# An antibody Fv at a helix and strand surface of PduA

This site asks a binder to handle two kinds of chemistry at once. A helix presents acidic and basic side chains among small nonpolar ones, and burying those charges costs them their hydration. The neighbouring strand offers hydrophobic side chains and backbone groups whose hydrogen bonds demand precise geometry. The target is the propanediol utilization protein PduA from Clostridia. All structures and binding effects described here are computed predictions, and none is measured.

Target sequence: MIFLRPAVGIIEAIGLTAAIQAADTAVKAADVQLLGYELSKGKGMVTVRFSGDVGAVTAALEAAVAAAREVSGVYASLVLPKPHEELDKLLYRQKKDNVD

Starting Fv: VH: EVQLQESGPSLVKPSQTLSLTCSVTGDSVTSHSWSWIRKFPGNKLEYMGYIPSKGNTYYHPSLKSRISITRDTSKNQHYLQLSSVTTEDTATYYCANEFLRYWGEGTLVTVSA VL: DIVLTQSPATLSVTPGDSVSLSCRASQSIYLNLHWYQQKSHESPRLLIKYASQLLSGIPSRFSGSGSGTDFTLSINSVETEDFGMYFCQQSVMEPTTFGGGTKLEIK

Backbone model:
Amino acid sequence: MIFLRPAVGIIEAIGLTAAIQAADTAVKAADVQLLGYELSKGKGMVTVRFSGDVGAVTAALEAAVAAAREVSGVYASLVLPKPHEELDKLLYRQKKDNVD
Amino acid sequence: EVQLQESGPSLVKPSQTLSLTCSVTGDSVTSHSWSWIRKFPGNKLEYMGYIPSKGNTYYHPSLKSRISITRDTSKNQHYLQLSSVTTEDTATYYCANEFLRYWGEGTLVTVSA
Amino acid sequence: DIVLTQSPATLSVTPGDSVSLSCRASQSIYLNLHWYQQKSHESPRLLIKYASQLLSGIPSRFSGSGSGTDFTLSINSVETEDFGMYFCQQSVMEPTTFGGGTKLEIK
Repeated sequence: MIFLRPAVGIIEAIGLTAAIQAADTAVKAADVQLLGYELSKGKGMVTVRFSGDVGAVTAALEAAVAAAREVSGVYASLVLPKPHEELDKLLYRQKKDNVD
Repeated sequence: EVQLQESGPSLVKPSQTLSLTCSVTGDSVTSHSWSWIRKFPGNKLEYMGYIPSKGNTYYHPSLKSRISITRDTSKNQHYLQLSSVTTEDTATYYCANEFLRYWGEGTLVTVSA
Repeated sequence: DIVLTQSPATLSVTPGDSVSLSCRASQSIYLNLHWYQQKSHESPRLLIKYASQLLSGIPSRFSGSGSGTDFTLSINSVETEDFGMYFCQQSVMEPTTFGGGTKLEIK
């Protein structure tokens, strides 16, 4: 039996504070694993990614959107069903490689 | 259990400001942001914006110059103002919760001379 | 803006028929499509979120499928209470947008 790959939730929040609130809220709201964040090119957009089953991801995403809206807002949010495995290095990238 | 009810004038003259109130009742509200949506004749739905309990109000870009959404937390109400209306603003106006699960009954606003 | 195109505009059926309503997005919205029902003189009612997740209290004869740009709402054995307007909505980007609707009417 082949395991289905987990779904991924992605929220692009406006500003780092909104993204941190979104990430914290997402992991507290449902059984999801935080995959990391990235600063988007442009002024202050931050992408947060998390994985789990589709139900957990949608619940976490809704909670994260609500949290980010209470701060600076959301540019985009989406749920990916079982992403193609070639996306693993984009979706499951470790934050430890960041240059700072 | 969440109930929303729109109120305000049903007839507004061109160039005036349309003003509506949404009253929210219920004891199991999990959302702190509230939305306004309108439905034009011909069944076209347009999302107008939302107001969070904190943070910045969001407005649809096409309405940004004419729209204001405000709230009164003590009355559990939020308000829509749309200035400089024309007959093209004739629509049924709804308030709804953040994720559009709970909607008010809607109120028809007609803009005519 | 993401444009959602619903087809057909009107669908005339007899109670007991099974039907499918289409919603097509101008660009991929992955699973982020939601379906609403609106009966005459009522407010919209959310039926399905995230393409296929049926809300509690919605009859099991309703189902949703699709991802990316092509989505389908299916009603197995239409009942008289199902007649009305059906709208799709995308939630990927603000502002959220709606399709033009499909009217389901009795033949």

Binder residues carry the prefix VH or VL, and unprefixed residues belong to the target. Numbering is sequential along each chain and follows no antibody scheme. Each round is compared with the parent sequence, the best design up to that point.

## The helix around R69

In round 1, VH Y50F is predicted to render the binder far less potent at binding than the parent sequence. Either ring at this CDR-H2 position rests against R69, but nearby VH P52 and VH G55 lose their contacts with E70. Removing the hydroxyl may shift the loop, although the contacts do not fully explain so large an effect.

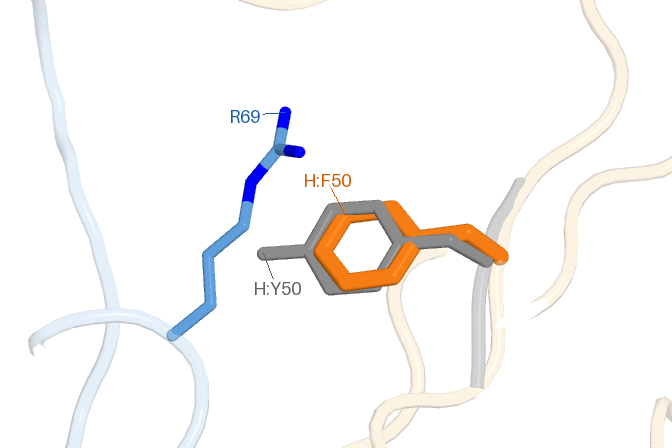
VH Y50F beside target R69, with the old side chain in gray, the new one in orange and the target in blue. The close-ups each come from a single predicted structure, whose polar contacts are dashed; a bond that most other predictions lack is treated as absent in the text.

Round 2 tests VH E98D: a probable impairment of modelled binding. The CDR-H3 glutamate lies against A66 and forms a salt bridge with R69, whereas aspartate holds no stable contact. The charge is unchanged, so the loss of one methylene of reach is the likely cause.

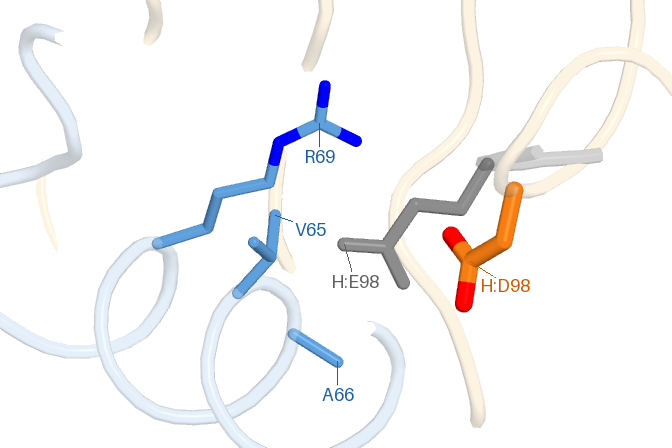
VH E98D with target V65, A66 and R69.

## The strand edge and CDR-L1

Taken alone, the VL N32F variant of round 3 is expected to bind far less tightly than the parent sequence. Asparagine touches L78 and hydrogen-bonds to the V79 backbone. The variant cannot be placed reliably on the target, plausibly because a bulky ring with no polar group suits this backbone edge poorly.

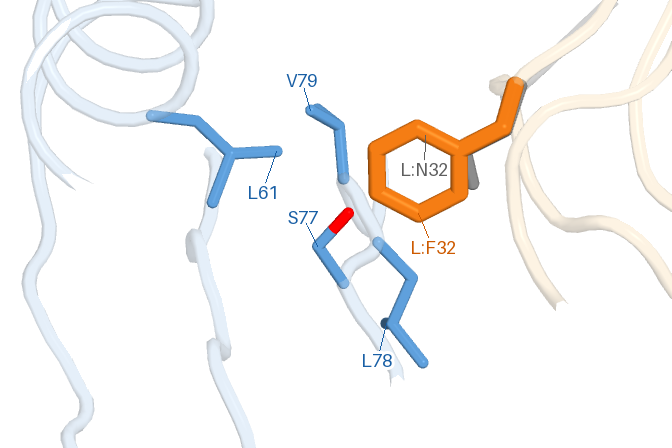
VL N32F laid onto the earlier design's pose, with target L61, S77, L78 and V79.

In round 4, VH R101I + VL N32Q lowers predicted potency. Glutamine keeps the V79 backbone bond and adds one to S77, while isoleucine gives up arginine's marginal contact with E62. The bond from VH G55 to E70 also disappears. Neither substitution can be blamed separately, but an added hydrogen bond evidently does not ensure a gain.

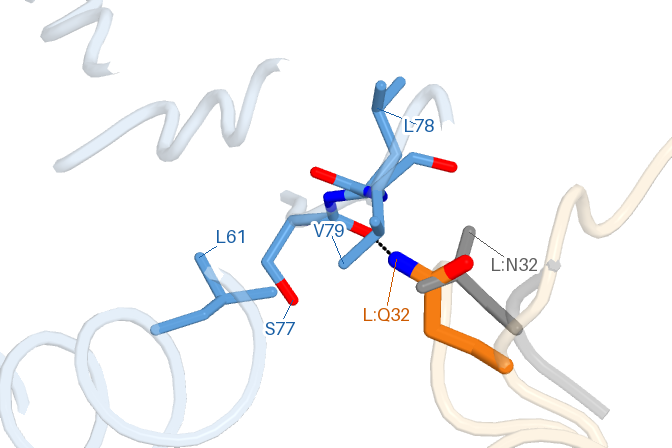
VL N32Q with target L61, S77, L78 and V79.

Round 5 tests VL L31F: a probable large impairment in the model. The backbone of VL L31 pairs with that of V79. Phenylalanine still touches P81 but loses this bond, suggesting that the side chain helps set the position of the main chain.

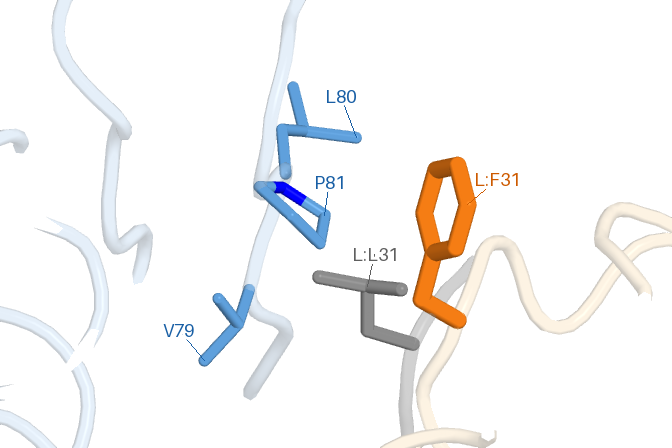
VL L31F with target V79, L80 and P81.

## The helix from E62 to E70

Taken as a pair, VH Y50R + VH G55F in round 6 is expected to bind far less tightly than the parent sequence. Arginine puts a positive charge close to R69, and phenylalanine loses glycine's backbone bond to E70. Charge repulsion and restricted loop geometry may both contribute.

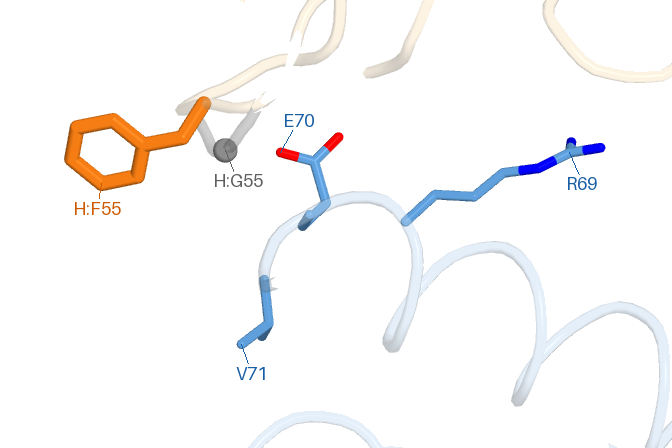
VH G55F with target R69, E70 and V71.

In round 7, VH R101Y is predicted to make the binder more potent, and it is carried forward. Where the CDR-H3 arginine only grazes E62, tyrosine lies against it and forms a hydrogen bond. VL Y50 also gains a bond to E62, and VL L31 adds contacts with V79 and L80. These gains apparently outweigh the loss of the VL K49 salt bridge to E62 and of the E70 contacts made by VH P52 and VH G55.

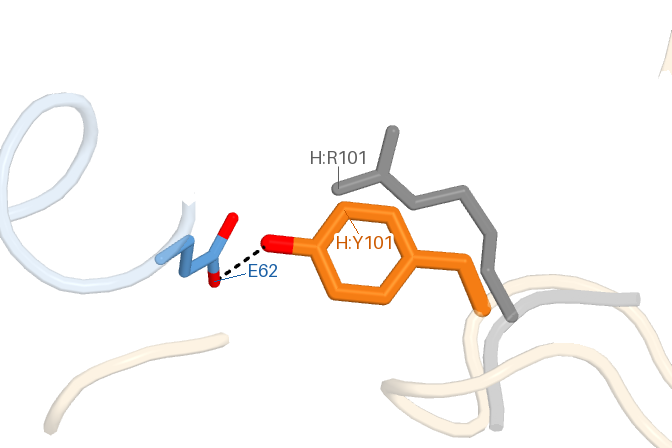
VH R101Y with target E62.

Round 8 tests VH P52V: a probable improvement in computed binding, which enters the parent sequence. Proline by now scarcely reaches R69 and E70, while valine sits against both. VH S33 gains a hydrogen bond to E70 and VH N56 one to the R69 backbone, although VH H32 loses its E70 contact. Removing the proline ring may let CDR-H2 settle onto the helix.

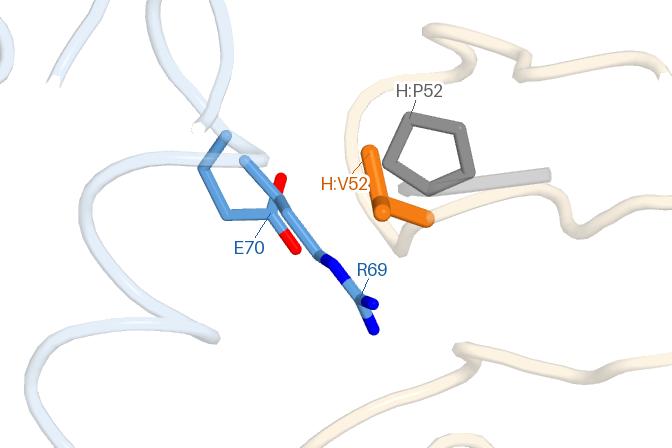
VH P52V with target R69 and E70.

The VH Y50T + VH F99L variant of round 9 is expected to bind far less tightly than the parent sequence. In the parent, VH Y50 hydrogen-bonds to R69 and VH F99 covers E62, V65 and A66. Without the two rings, no dependable binding arrangement emerges. Lost coverage of the helix is a reasonable explanation, though it cannot be divided between the substitutions.

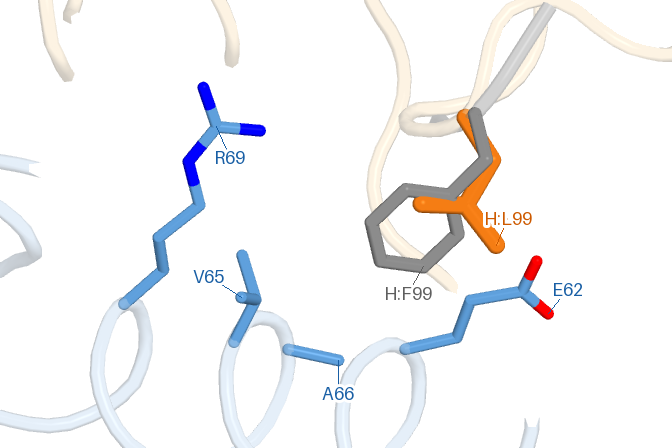
VH F99L with target E62, V65, A66 and R69.

In round 10, VH F99P leaves the binder less potent in the prediction. Proline merely brushes E62, and its neighbours VH E98 and VH Y101 lose packing against A66 and E62, respectively. The phenyl ring seems both to fill this patch and to support the surrounding loop.

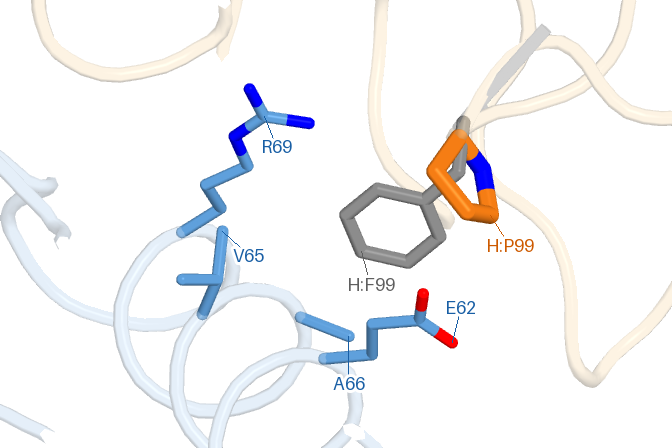
VH F99P with target E62, V65, A66 and R69.

## The VL loops across strand and helix

Round 11 tests VL M93G: a probable impairment of predicted binding. The CDR-L3 methionine leans on Y75, which glycine hardly reaches, and the VH S33 bond to E70 is also lost. Reduced nonpolar burial and a more flexible loop could each contribute.

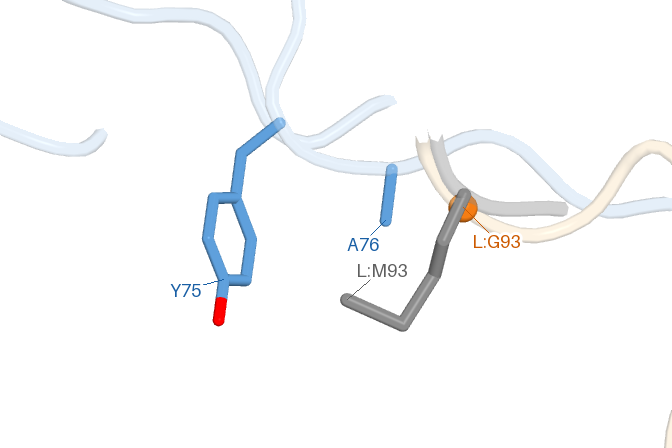
VL M93G with target Y75 and A76.

Taken together, VH V52I + VL Y50L in round 12 is expected to bind far less tightly than the parent sequence. One substitution enlarges the side chain against R69 and E70. The other removes a CDR-L2 tyrosine that spans T58 and V79 and bonds to E62. The variant has no reliable placement, so crowding and lost tyrosine contacts both remain possible causes.

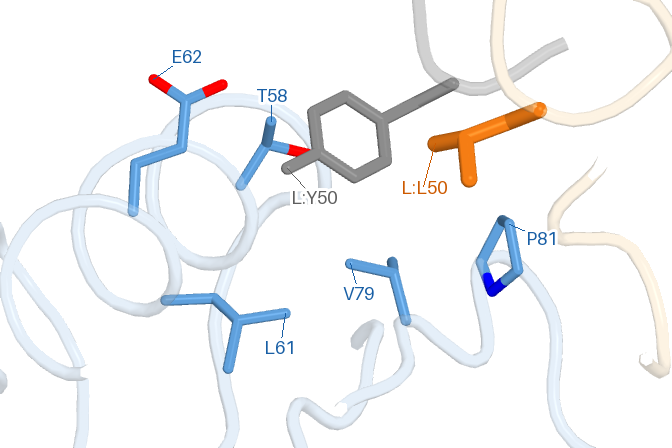
VL Y50L with target T58, L61, E62, V79 and P81.

In round 13, VL E94V is predicted to render the binder much less potent. Valine touches Y75 but forfeits the salt bridge to R69. Hydrogen bonds from VH Y50 to R69 and from VH S33 and VH S53 to E70 vanish too, suggesting that the glutamate steadies a polar network shared by both chains.

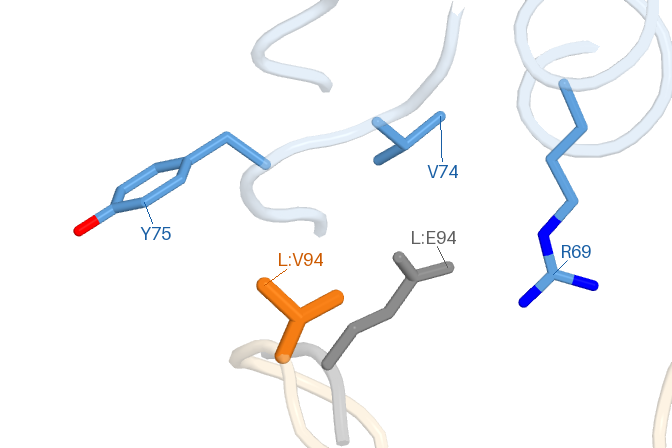
VL E94V with target R69, V74 and Y75.

Round 14 tests VL L31N: a probable large impairment of modelled binding. Asparagine retains only the P81 contact, losing the packing against V79 and L80 and the V79 backbone bond. Since phenylalanine also loses that bond, both the shape and the hydrophobicity of leucine appear to matter.

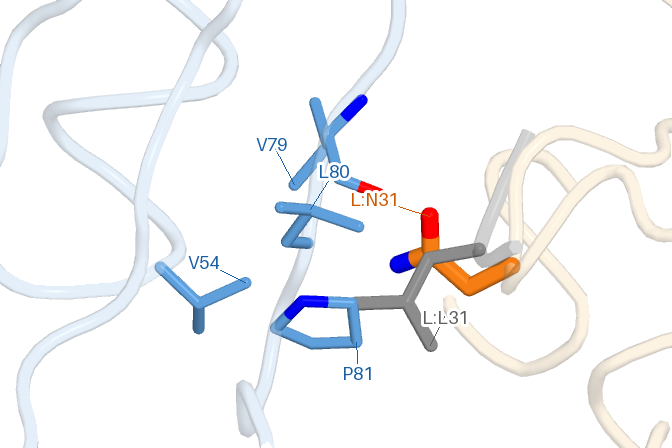
VL L31N with target V54, V79, L80 and P81.

Taken alone, the VL Y30W variant of round 15 is expected to bind about as tightly as the parent sequence, which is retained. Both rings lie on L78 and L80. Neither the larger ring nor a gained bond from VL Q53 to T58 brings a clear advantage.

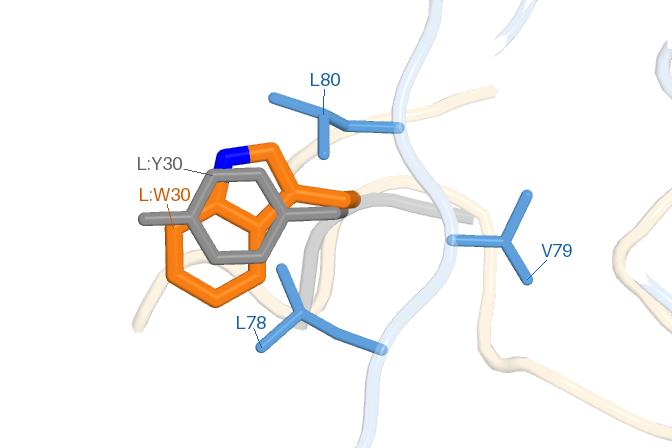
VL Y30W with target L78, V79 and L80.

In round 16, VL Y30G + VL T96Y raises predicted potency, and both substitutions are kept. Glycine surrenders most of the contact with L78 and L80, while the new CDR-L3 tyrosine hydrogen-bonds to R69, where threonine made no stable contact. VL N32 gains a bond to the S77 backbone and VL Q53 one to T58. The benefit could come from the added R69 partner, a freer CDR-L1, or both.

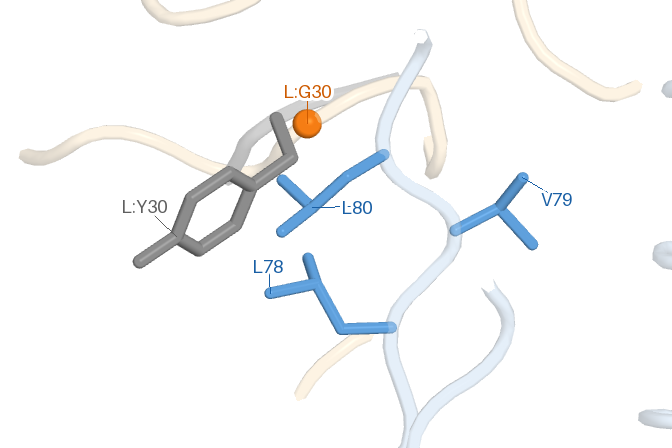
VL Y30G with target L78, V79 and L80.

## The whole interface

The best design carries VH P52V + VH R101Y + VL Y30G + VL T96Y. Its interface is modelled with confidence, and it is predicted to bind far better than the starting Fv.

Final Fv: VH: EVQLQESGPSLVKPSQTLSLTCSVTGDSVTSHSWSWIRKFPGNKLEYMGYIVSKGNTYYHPSLKSRISITRDTSKNQHYLQLSSVTTEDTATYYCANEFLYYWGEGTLVTVSA VL: DIVLTQSPATLSVTPGDSVSLSCRASQSIGLNLHWYQQKSHESPRLLIKYASQLLSGIPSRFSGSGSGTDFTLSINSVETEDFGMYFCQQSVMEPYTFGGGTKLEIK

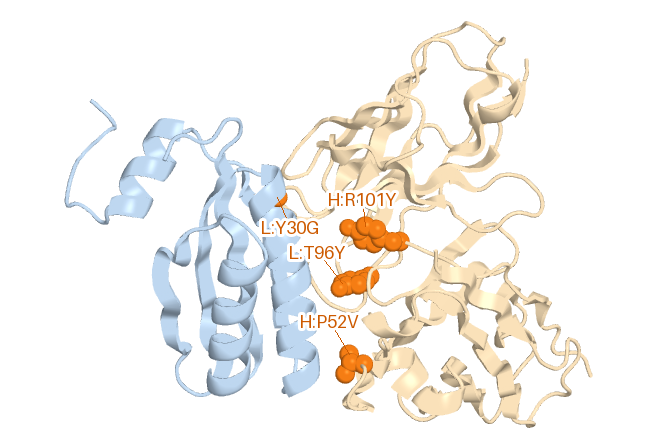
The final complex, with the target in pale blue, the binder in pale orange and side chains that differ from the start as orange spheres.

On the helix, the predictions favor surrounding R69 with glutamates at VH 98 and VL 94 and a tyrosine at VH 50. Tyrosine at VL 96 fits this pattern, though it is tested only in a pair. E62 suits the tyrosines at VH 101 and VL 50, the V65 and A66 patch suits phenylalanine at VH 99, and valine at VH 52 fits against R69 and E70.

On the strand, the predictions favor backbone pairing through VL L31 and VL V92, a small amide at VL 32, and a nonpolar side chain at VL 93 long enough to reach Y75. A ring at VL 30 appears dispensable, at least alongside VL Y96. They disfavor shortening or neutralizing the acids that meet R69, placing positive charge beside it, stripping aromatic cover from the helix, and disturbing the hydrogen bonds to the V79 backbone.